Scientist: How does a nanobody grip a site that mixes charged and greasy side chains with the polar backbone of a strand? The target is an Sm domain-containing protein from Stentor coeruleus, possibly just one domain of it.

Target sequence: MEELQGQLESLTISKDPEVQWLHQSVLGKNLKLILNDTREIIGKLQCVDHLANIVLLNASELFPSLTITRTLGNIIVPIKGVNKILLQA

Starting nanobody: QVQLVESGGGSVQAGGSLRLSCAASGKTSSIAAMGWFRQAPGKEREGVAALNTRSGSTYYADSVKGRFTVSLDNAKNTVYLQMNSLKPEDTALYYCAADRSVPLNPLLVENYAYWGQGTQVTVSA

The predicted pose of the binder on its target:
Amino acid sequence: MEELQGQLESLTISKDPEVQWLHQSVLGKNLKLILNDTREIIGKLQCVDHLANIVLLNASELFPSLTITRTLGNIIVPIKGVNKILLQA
Amino acid sequence: QVQLVESGGGSVQAGGSLRLSCAASGKTSSIAAMGWFRQAPGKEREGVAALNTRSGSTYYADSVKGRFTVSLDNAKNTVYLQMNSLKPEDTALYYCAADRSVPLNPLLVENYAYWGQGTQVTVSA
Repeated sequence: MEELQGQLESLTISKDPEVQWLHQSVLGKNLKLILNDTREIIGKLQCVDHLANIVLLNASELFPSLTITRTLGNIIVPIKGVNKILLQA
Repeated sequence: QVQLVESGGGSVQAGGSLRLSCAASGKTSSIAAMGWFRQAPGKEREGVAALNTRSGSTYYADSVKGRFTVSLDNAKNTVYLQMNSLKPEDTALYYCAADRSVPLNPLLVENYAYWGQGTQVTVSA
């Protein structure tokens, strides 16, 4: 796969409709990821790369039953590890 | 709260068609996904068709592709399942489901928080 066409300014569009939705409508917005192992991560969507990795800025892991958060900073999450996406305001 | 009410079930001969409706009420602007699930006697509930209300994307179980169509009327907060070329194997209790998030595996039962009561579909040979 060629990286020449979209490293920072635009994302390579995957055939996956959810990746297309993220790229077209969600960039720059805050979202919550619920991972396949049930972890909950919040952060601002910076990009989705051509391998469908989700890049979040200022991310935190949430522990709702303990009312605790853990700062993660800037992270990369493969979309295949994500169960659900909730847009935050 | 979101409430879901299915309708349109019934009996039909193999090869026939039915259209199911699921009317959503309550805080419906928060719904990001809706889907149809079914449960035959003695079987696990399984995903049939689903729709991302934000992107308009649709998803289908392999067993129904080309025969069933899911659609949404946003003005009425109603999702439909048009079922064509019905087979006896489609006999089941059909449920509507909804969730506030966009599930990346939209045919999995565990990804939906809101459920209707179900409507019976019976397809005779």

Colleague: All the structures here are computed, as is every verdict on whether binding strengthens, weakens or holds. Numbering runs sequentially along each chain, not by an antibody scheme. Initially, the binder's CDR2 loop meets the target's helical Pro17, Glu18 and Trp21, while CDR3 runs along the target strand from Asn83 to Leu86.

Scientist: The first trial pairs p.Ser55Phe with p.Leu104Phe. In CDR2, Ser55 touches target Trp21. In CDR3, Leu104 nestles among target Glu18, Ile79, Val82, Asn83 and Ile85, with a backbone hydrogen bond to Asn83.

Colleague: Together they are expected to hurt badly, and no reliable complex emerges. Either ring might crowd its site, so the starting design remains the incumbent, our best so far.

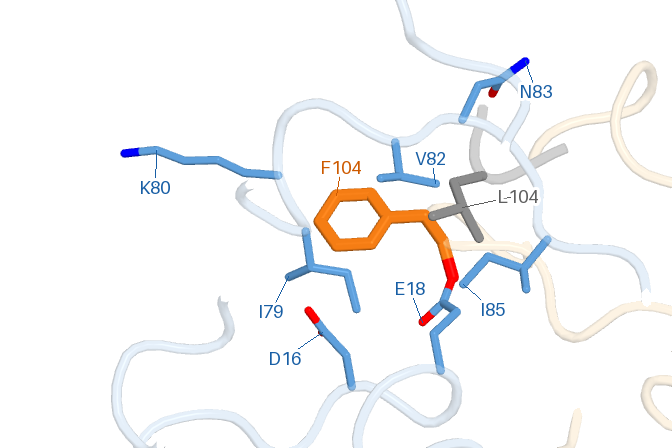
The p.Leu104Phe site near target Glu18, Ile79 and Ile85, with the old side chain gray, the new one orange and target residues blue. In every panel, a dashed line is a polar contact in that particular model; some don't hold up in repeat predictions, and the text doesn't count them.

Scientist: What about p.Ser101Tyr with p.Val102Met? Ser101 lies against target Lys84 and Leu86, while Val102 touches Trp21 and pairs its backbone with Ile85.

Colleague: The pair is predicted to be very harmful, leaving the binding mode uncertain. Added bulk may obstruct the strand pairing, though neither substitution can be singled out.

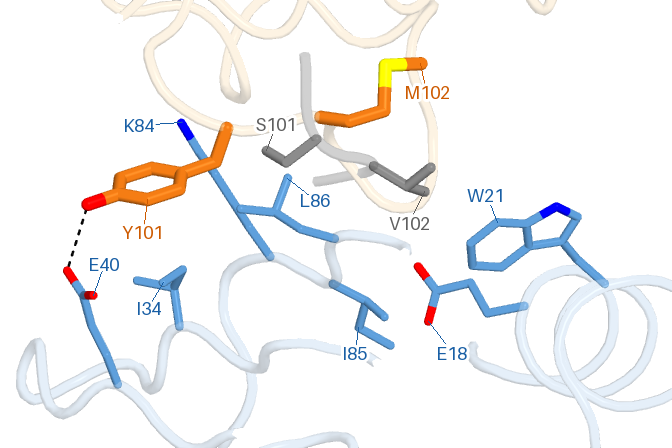
Substitutions p.Ser101Tyr and p.Val102Met near target Trp21, Lys84, Ile85 and Leu86.

Scientist: Take p.Asn111Gly, in CDR3. The asparagine hydrogen-bonds to target Asn83 and touches Lys84.

Colleague: That is expected to hurt greatly, with no dependable placement of the binder. Losing the amide and loosening the loop may be more than this particular design can absorb.

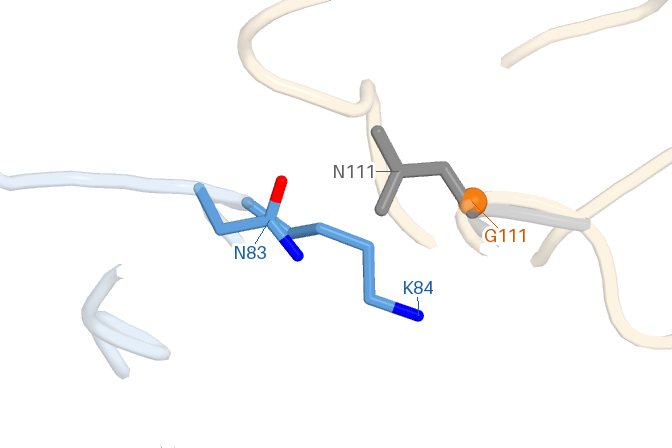
The p.Asn111Gly variant laid onto the earlier pose, beside target Asn83 and Lys84.

Scientist: And p.Arg54His with p.Ser101Gly? Arg54, in CDR2, rests on target Trp21, and Ser101 on Lys84 and Leu86.

Colleague: These are predicted to be helpful, and both enter the incumbent. His54 touches target Trp21 and Leu87, while Gly101 only grazes the strand. Target Lys84 now rests against binder Asp99 instead of Asn111. Glycine may let the loop settle, but the credit could belong to either substitution.

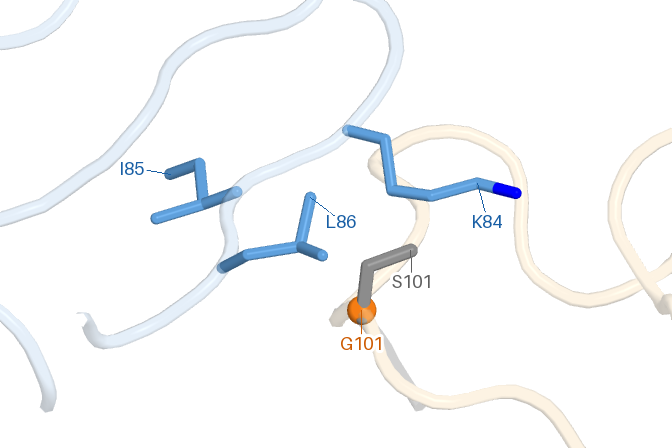
The p.Ser101Gly site beside target Lys84, Ile85 and Leu86.

Scientist: In the incumbent, CDR2's Asn52 only brushes target Glu18 and Trp21. What does p.Asn52Asp do?

Colleague: It is predicted to be severely harmful, and no convincing complex forms. Although the shape hardly changes, the new negative charge probably repels Glu18.

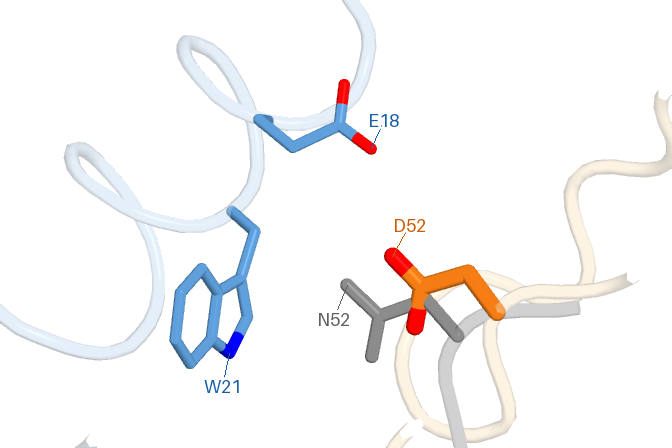
The p.Asn52Asp site near target Glu18 and Trp21.

Scientist: Consider p.Asp99Ile with p.Leu104Ser. Asp99 makes a salt bridge from CDR3 to target Lys84, and Leu104 sits against Ile79, Ile85 and their neighbours.

Colleague: Expect them to hurt badly, as the model cannot place the binder reliably. A charge pair and a hydrophobic anchor go at once, and either loss might suffice.

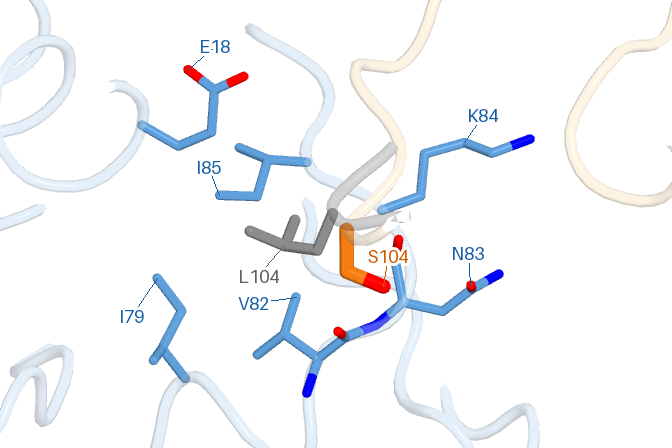
The p.Leu104Ser site near target Ile79, Val82 and Ile85, with the variant laid onto the earlier pose.

Scientist: How about p.Tyr59Leu with p.Leu104Asp? Tyr59, in CDR2, touches and hydrogen-bonds to target Glu18, which also borders Leu104's pocket.

Colleague: This trial is predicted to be very harmful, with no trustworthy arrangement. Aspartate would put charge among greasy side chains and near Glu18, a plausible cause, though position 59 changes too.

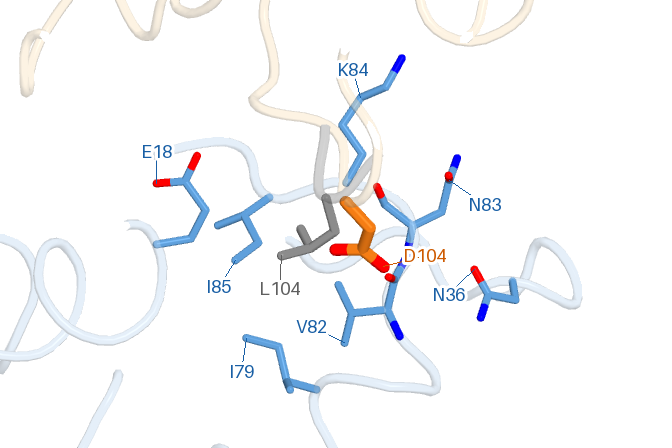
The p.Leu104Asp site near target Glu18, Ile79 and Ile85, with the variant laid onto the earlier pose.

Scientist: Gly101 makes only glancing contact with target Lys84, Ile85 and Leu86. What happens with p.Gly101Val?

Colleague: Valine is expected to hurt a great deal, leaving no credible complex. The loop may need a tiny residue here, for clearance or for backbone angles that a branched side chain resists.

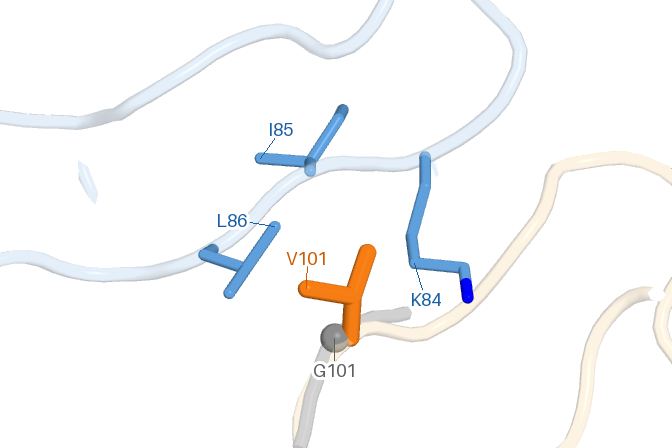
The p.Gly101Val variant laid onto the earlier pose, beside target Lys84, Ile85 and Leu86.

Scientist: Pro103, also in CDR3, scarcely reaches target Asn83 and Lys84. What of p.Pro103Leu?

Colleague: It is expected to help, and joins the incumbent. Leu103 leans on Lys84, presumably covering the lysine's hydrocarbon stem. Binder Ser55 shifts from target Trp21 to Pro17, and both it and Ser57 gain hydrogen bonds to Glu18. His54 loses target Leu87, and Asp99 lies less snugly against Lys84.

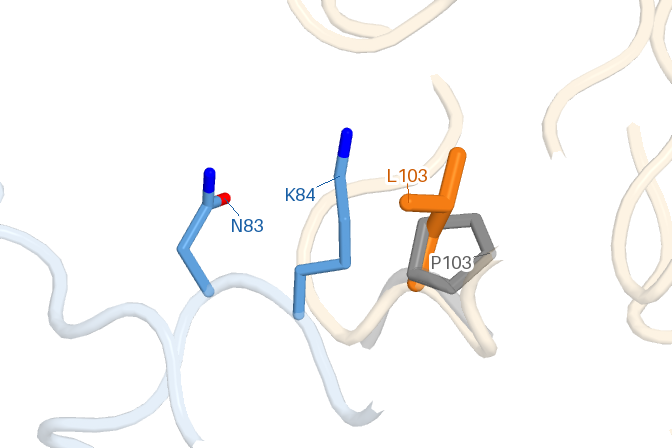
The p.Pro103Leu site beside target Asn83 and Lys84.

Scientist: Now p.Ser57Lys with p.Leu103Tyr. Ser57, in CDR2, touches target Pro17 and bonds to Glu18, while Leu103 covers Lys84.

Colleague: The prediction is that they are very harmful. Lys57 trades its contacts for a salt bridge to target Asp16. Tyr103 moves onto Glu18, Ile79, Val82 and Ile85, bonding to Ile85's backbone, while binder Leu104 loses the first three. The loop seems to slip out of register, displacing its anchor.

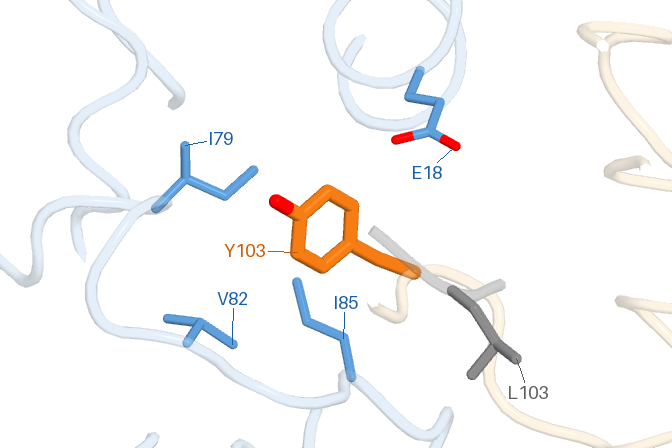
The p.Leu103Tyr site near target Glu18, Ile79, Val82 and Ile85, with the old binder laid onto the new pose.

Scientist: And p.Val102Met with p.Asn111Tyr? Val102 meets target Trp21 and Ile85's backbone. Asn111 hydrogen-bonds to Asn83 and, through its backbone, to Lys84.

Colleague: They are expected to hurt. Both positions keep those interactions, Met102 adds contact with Glu18 and Ile85, and Tyr111 leans on Asn83. Binder Asn105 does lose a hydrogen bond to target Asn36, but the contacts offer no clear explanation.

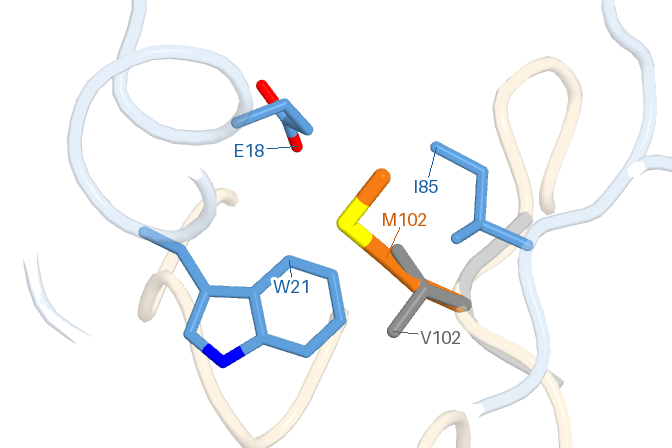
The p.Val102Met site near target Glu18, Trp21 and Ile85.

Scientist: What about p.Leu104Tyr alone? The leucine touches target Glu18, Ile79, Val82, Asn83 and Ile85.

Colleague: It is predicted to be strongly harmful. Tyrosine keeps the backbone bond to Asn83 but loses Val82 and Ile85. A long, flat ring apparently fits this pocket less well than a branched aliphatic chain.

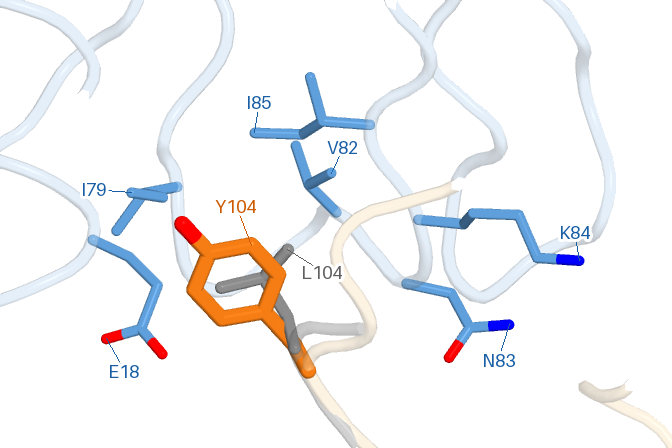
The p.Leu104Tyr site among target Glu18, Ile79, Val82, Asn83 and Ile85.

Scientist: Then p.Ser57Arg, replacing the serine that touches target Pro17 and bonds to Glu18?

Colleague: That is predicted to be harmless, though no better, so the incumbent stands. Arginine keeps Pro17 and swaps the Glu18 bond for a salt bridge to target Asp16, perhaps an even trade.

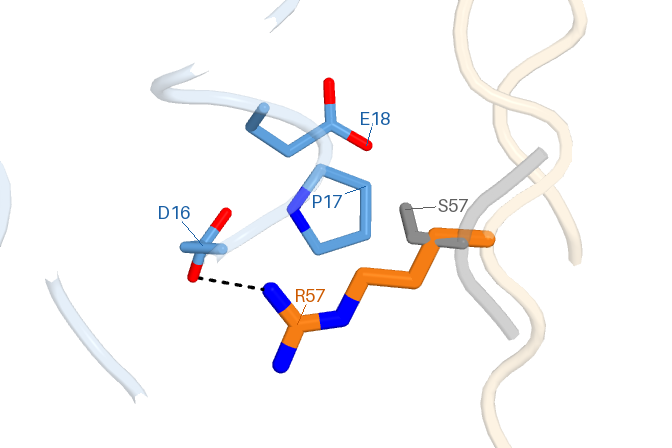
The p.Ser57Arg site beside target Asp16, Pro17 and Glu18.

Scientist: His54 lies against target Trp21. How does p.His54Gly fare?

Colleague: It is expected to make little difference, and is not carried forward. Glycine hardly reaches Trp21, but binder Ser55 regains contact there, which may compensate.

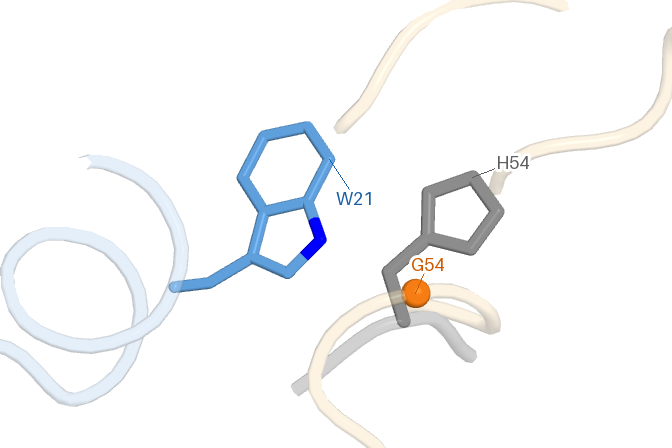
The p.His54Gly site beside target Trp21.

Scientist: Take p.Tyr59Pro with p.Asn105Tyr. Tyr59 hydrogen-bonds to target Glu18, and Asn105, in CDR3, to Asn36 and Asn83.

Colleague: The combination is expected to help, so the incumbent takes both. Pro59 has no lasting target contact. Tyr105 rests on Asn83 and hydrogen-bonds to the backbone of target Lys80, while binder Ser55 draws against Glu18. Tyrosine's reach is a plausible benefit, but neither substitution is tested alone.

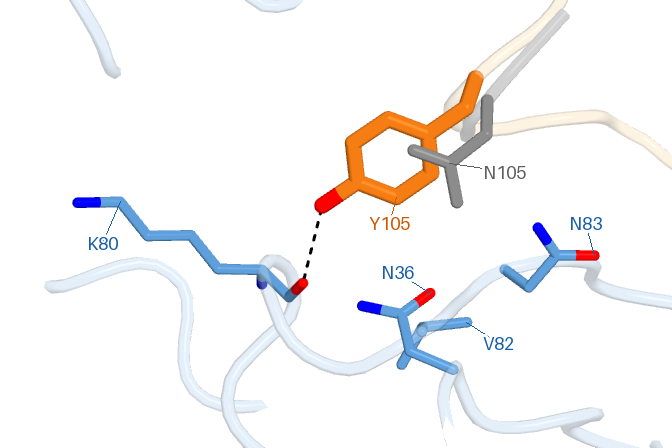
The p.Asn105Tyr site near target Asn36, Lys80, Val82 and Asn83.

Scientist: What does p.Leu103Ala do to the leucine's contact with target Lys84?

Colleague: Shortening it is predicted to be very harmful. Alanine merely skims Asn83 and Lys84, much as proline does, suggesting that this position needs enough length to cover the lysine.

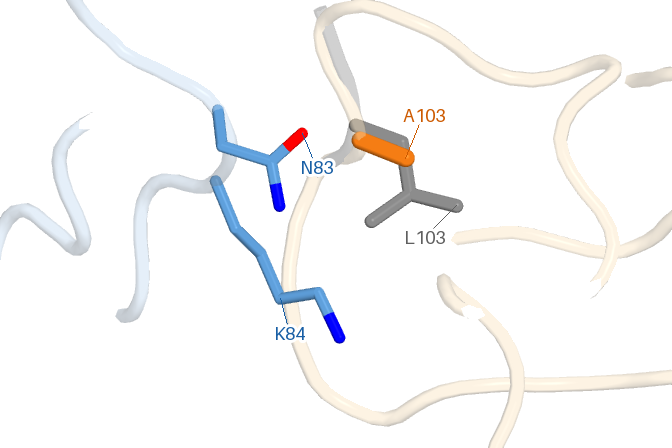
The p.Leu103Ala site beside target Asn83 and Lys84.

Scientist: Consider p.His54Phe with p.Asn111Gly. His54 touches target Trp21, and Asn111 bonds to Asn83 and Lys84.

Colleague: Together they are predicted to be neutral, leaving the incumbent unchanged. Phe54 stays on Trp21, and Gly111 keeps only the backbone bond to Lys84. The same glycine is very damaging in the starting design's predictions, so the substitutions acquired since, or Phe54 itself, may cushion the loss.

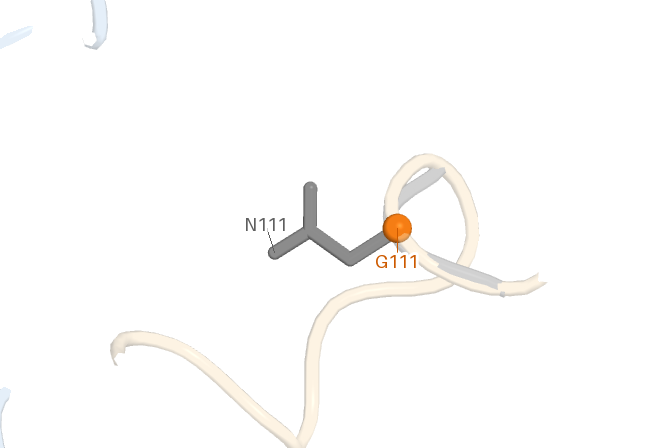
The p.Asn111Gly site, with the old binder laid onto the new pose and no target residue close enough to draw.

Scientist: And p.Ser55Asp with p.Ser57Lys? Both serines touch target Pro17 and hydrogen-bond to Glu18.

Colleague: These are expected to hurt considerably. Pro17 contact survives, but both hydrogen bonds vanish and Asp55 sits near the like-charged Glu18. Repulsion probably contributes, although the lysine may share the blame.

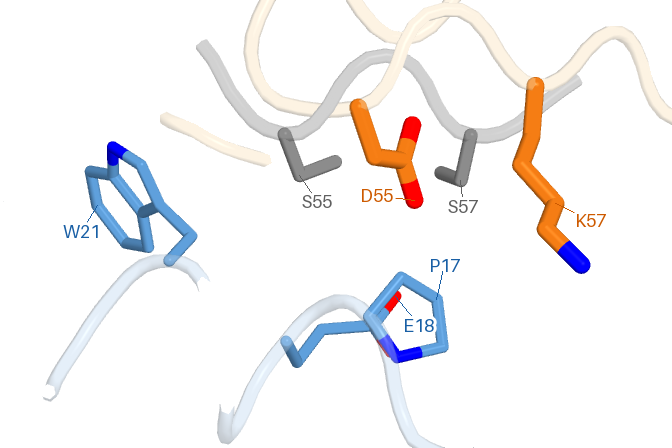
Substitutions p.Ser55Asp and p.Ser57Lys near target Pro17, Glu18 and Trp21.

Scientist: What about p.Tyr105Pro? The tyrosine lies on target Asn83 and bonds to Lys80's backbone.

Colleague: Proline is predicted to be highly harmful, and no reliable complex results. It cannot make that side-chain bond, and may distort the backbone beside binder Leu104.

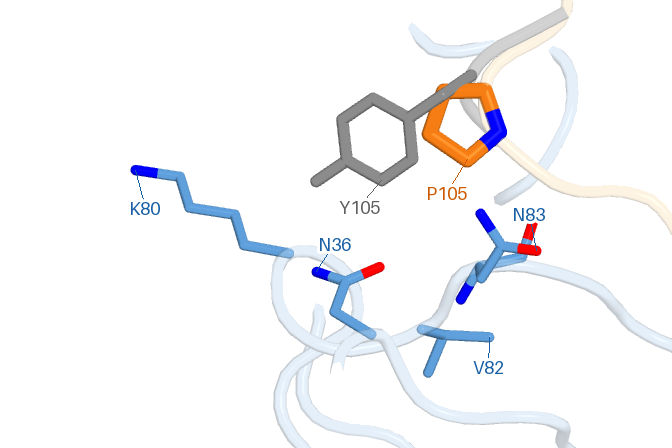
The p.Tyr105Pro variant laid onto the earlier pose, near target Asn36, Lys80, Val82 and Asn83.

Scientist: Which design comes out best overall?

Colleague: The one carrying p.Arg54His, p.Tyr59Pro, p.Ser101Gly, p.Pro103Leu and p.Asn105Tyr. It is predicted to bind far better than the start, with a confidently modelled interface.

Final nanobody: QVQLVESGGGSVQAGGSLRLSCAASGKTSSIAAMGWFRQAPGKEREGVAALNTHSGSTPYADSVKGRFTVSLDNAKNTVYLQMNSLKPEDTALYYCAADRGVLLYPLLVENYAYWGQGTQVTVSA

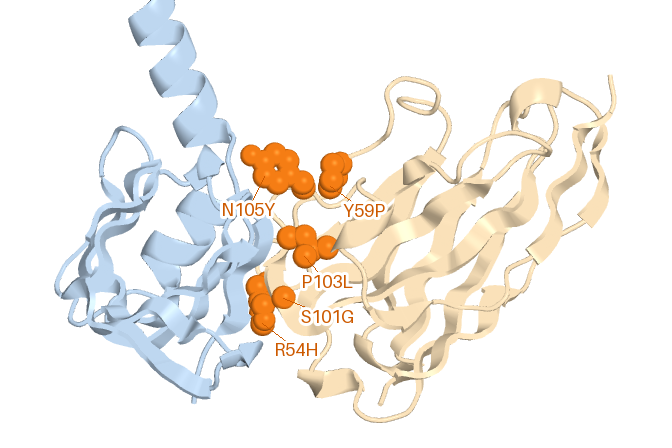
The whole final complex, with the target pale blue, the binder pale orange and side chains that differ from the start as orange spheres.

Scientist: So what does this target want from a binder?

Colleague: The predictions favor a CDR3 that pairs with the target strand, Val102 bonding backbone to backbone with Ile85, and Leu104 with Asn83. They favor leucine at 104 for the pocket lined by target Ile79, Val82 and Ile85, since every trial replacing it fares far worse. Around target Lys84, they prefer a tiny residue at binder position 101 and leucine at 103, with Asp99 supplying the opposite charge. Tyr105 suits target Lys80 and Asn83, and asparagine is the safest choice at 111.

In CDR2, the predictions favor neutral hydrogen-bond donors at 52, 55 and 57 facing target Glu18, though arginine is tolerated at 57 and position 54 is forgiving. They argue against negative charge near Glu18, bulk at 101, an aromatic ring at 104, alanine at 103 and proline at 105.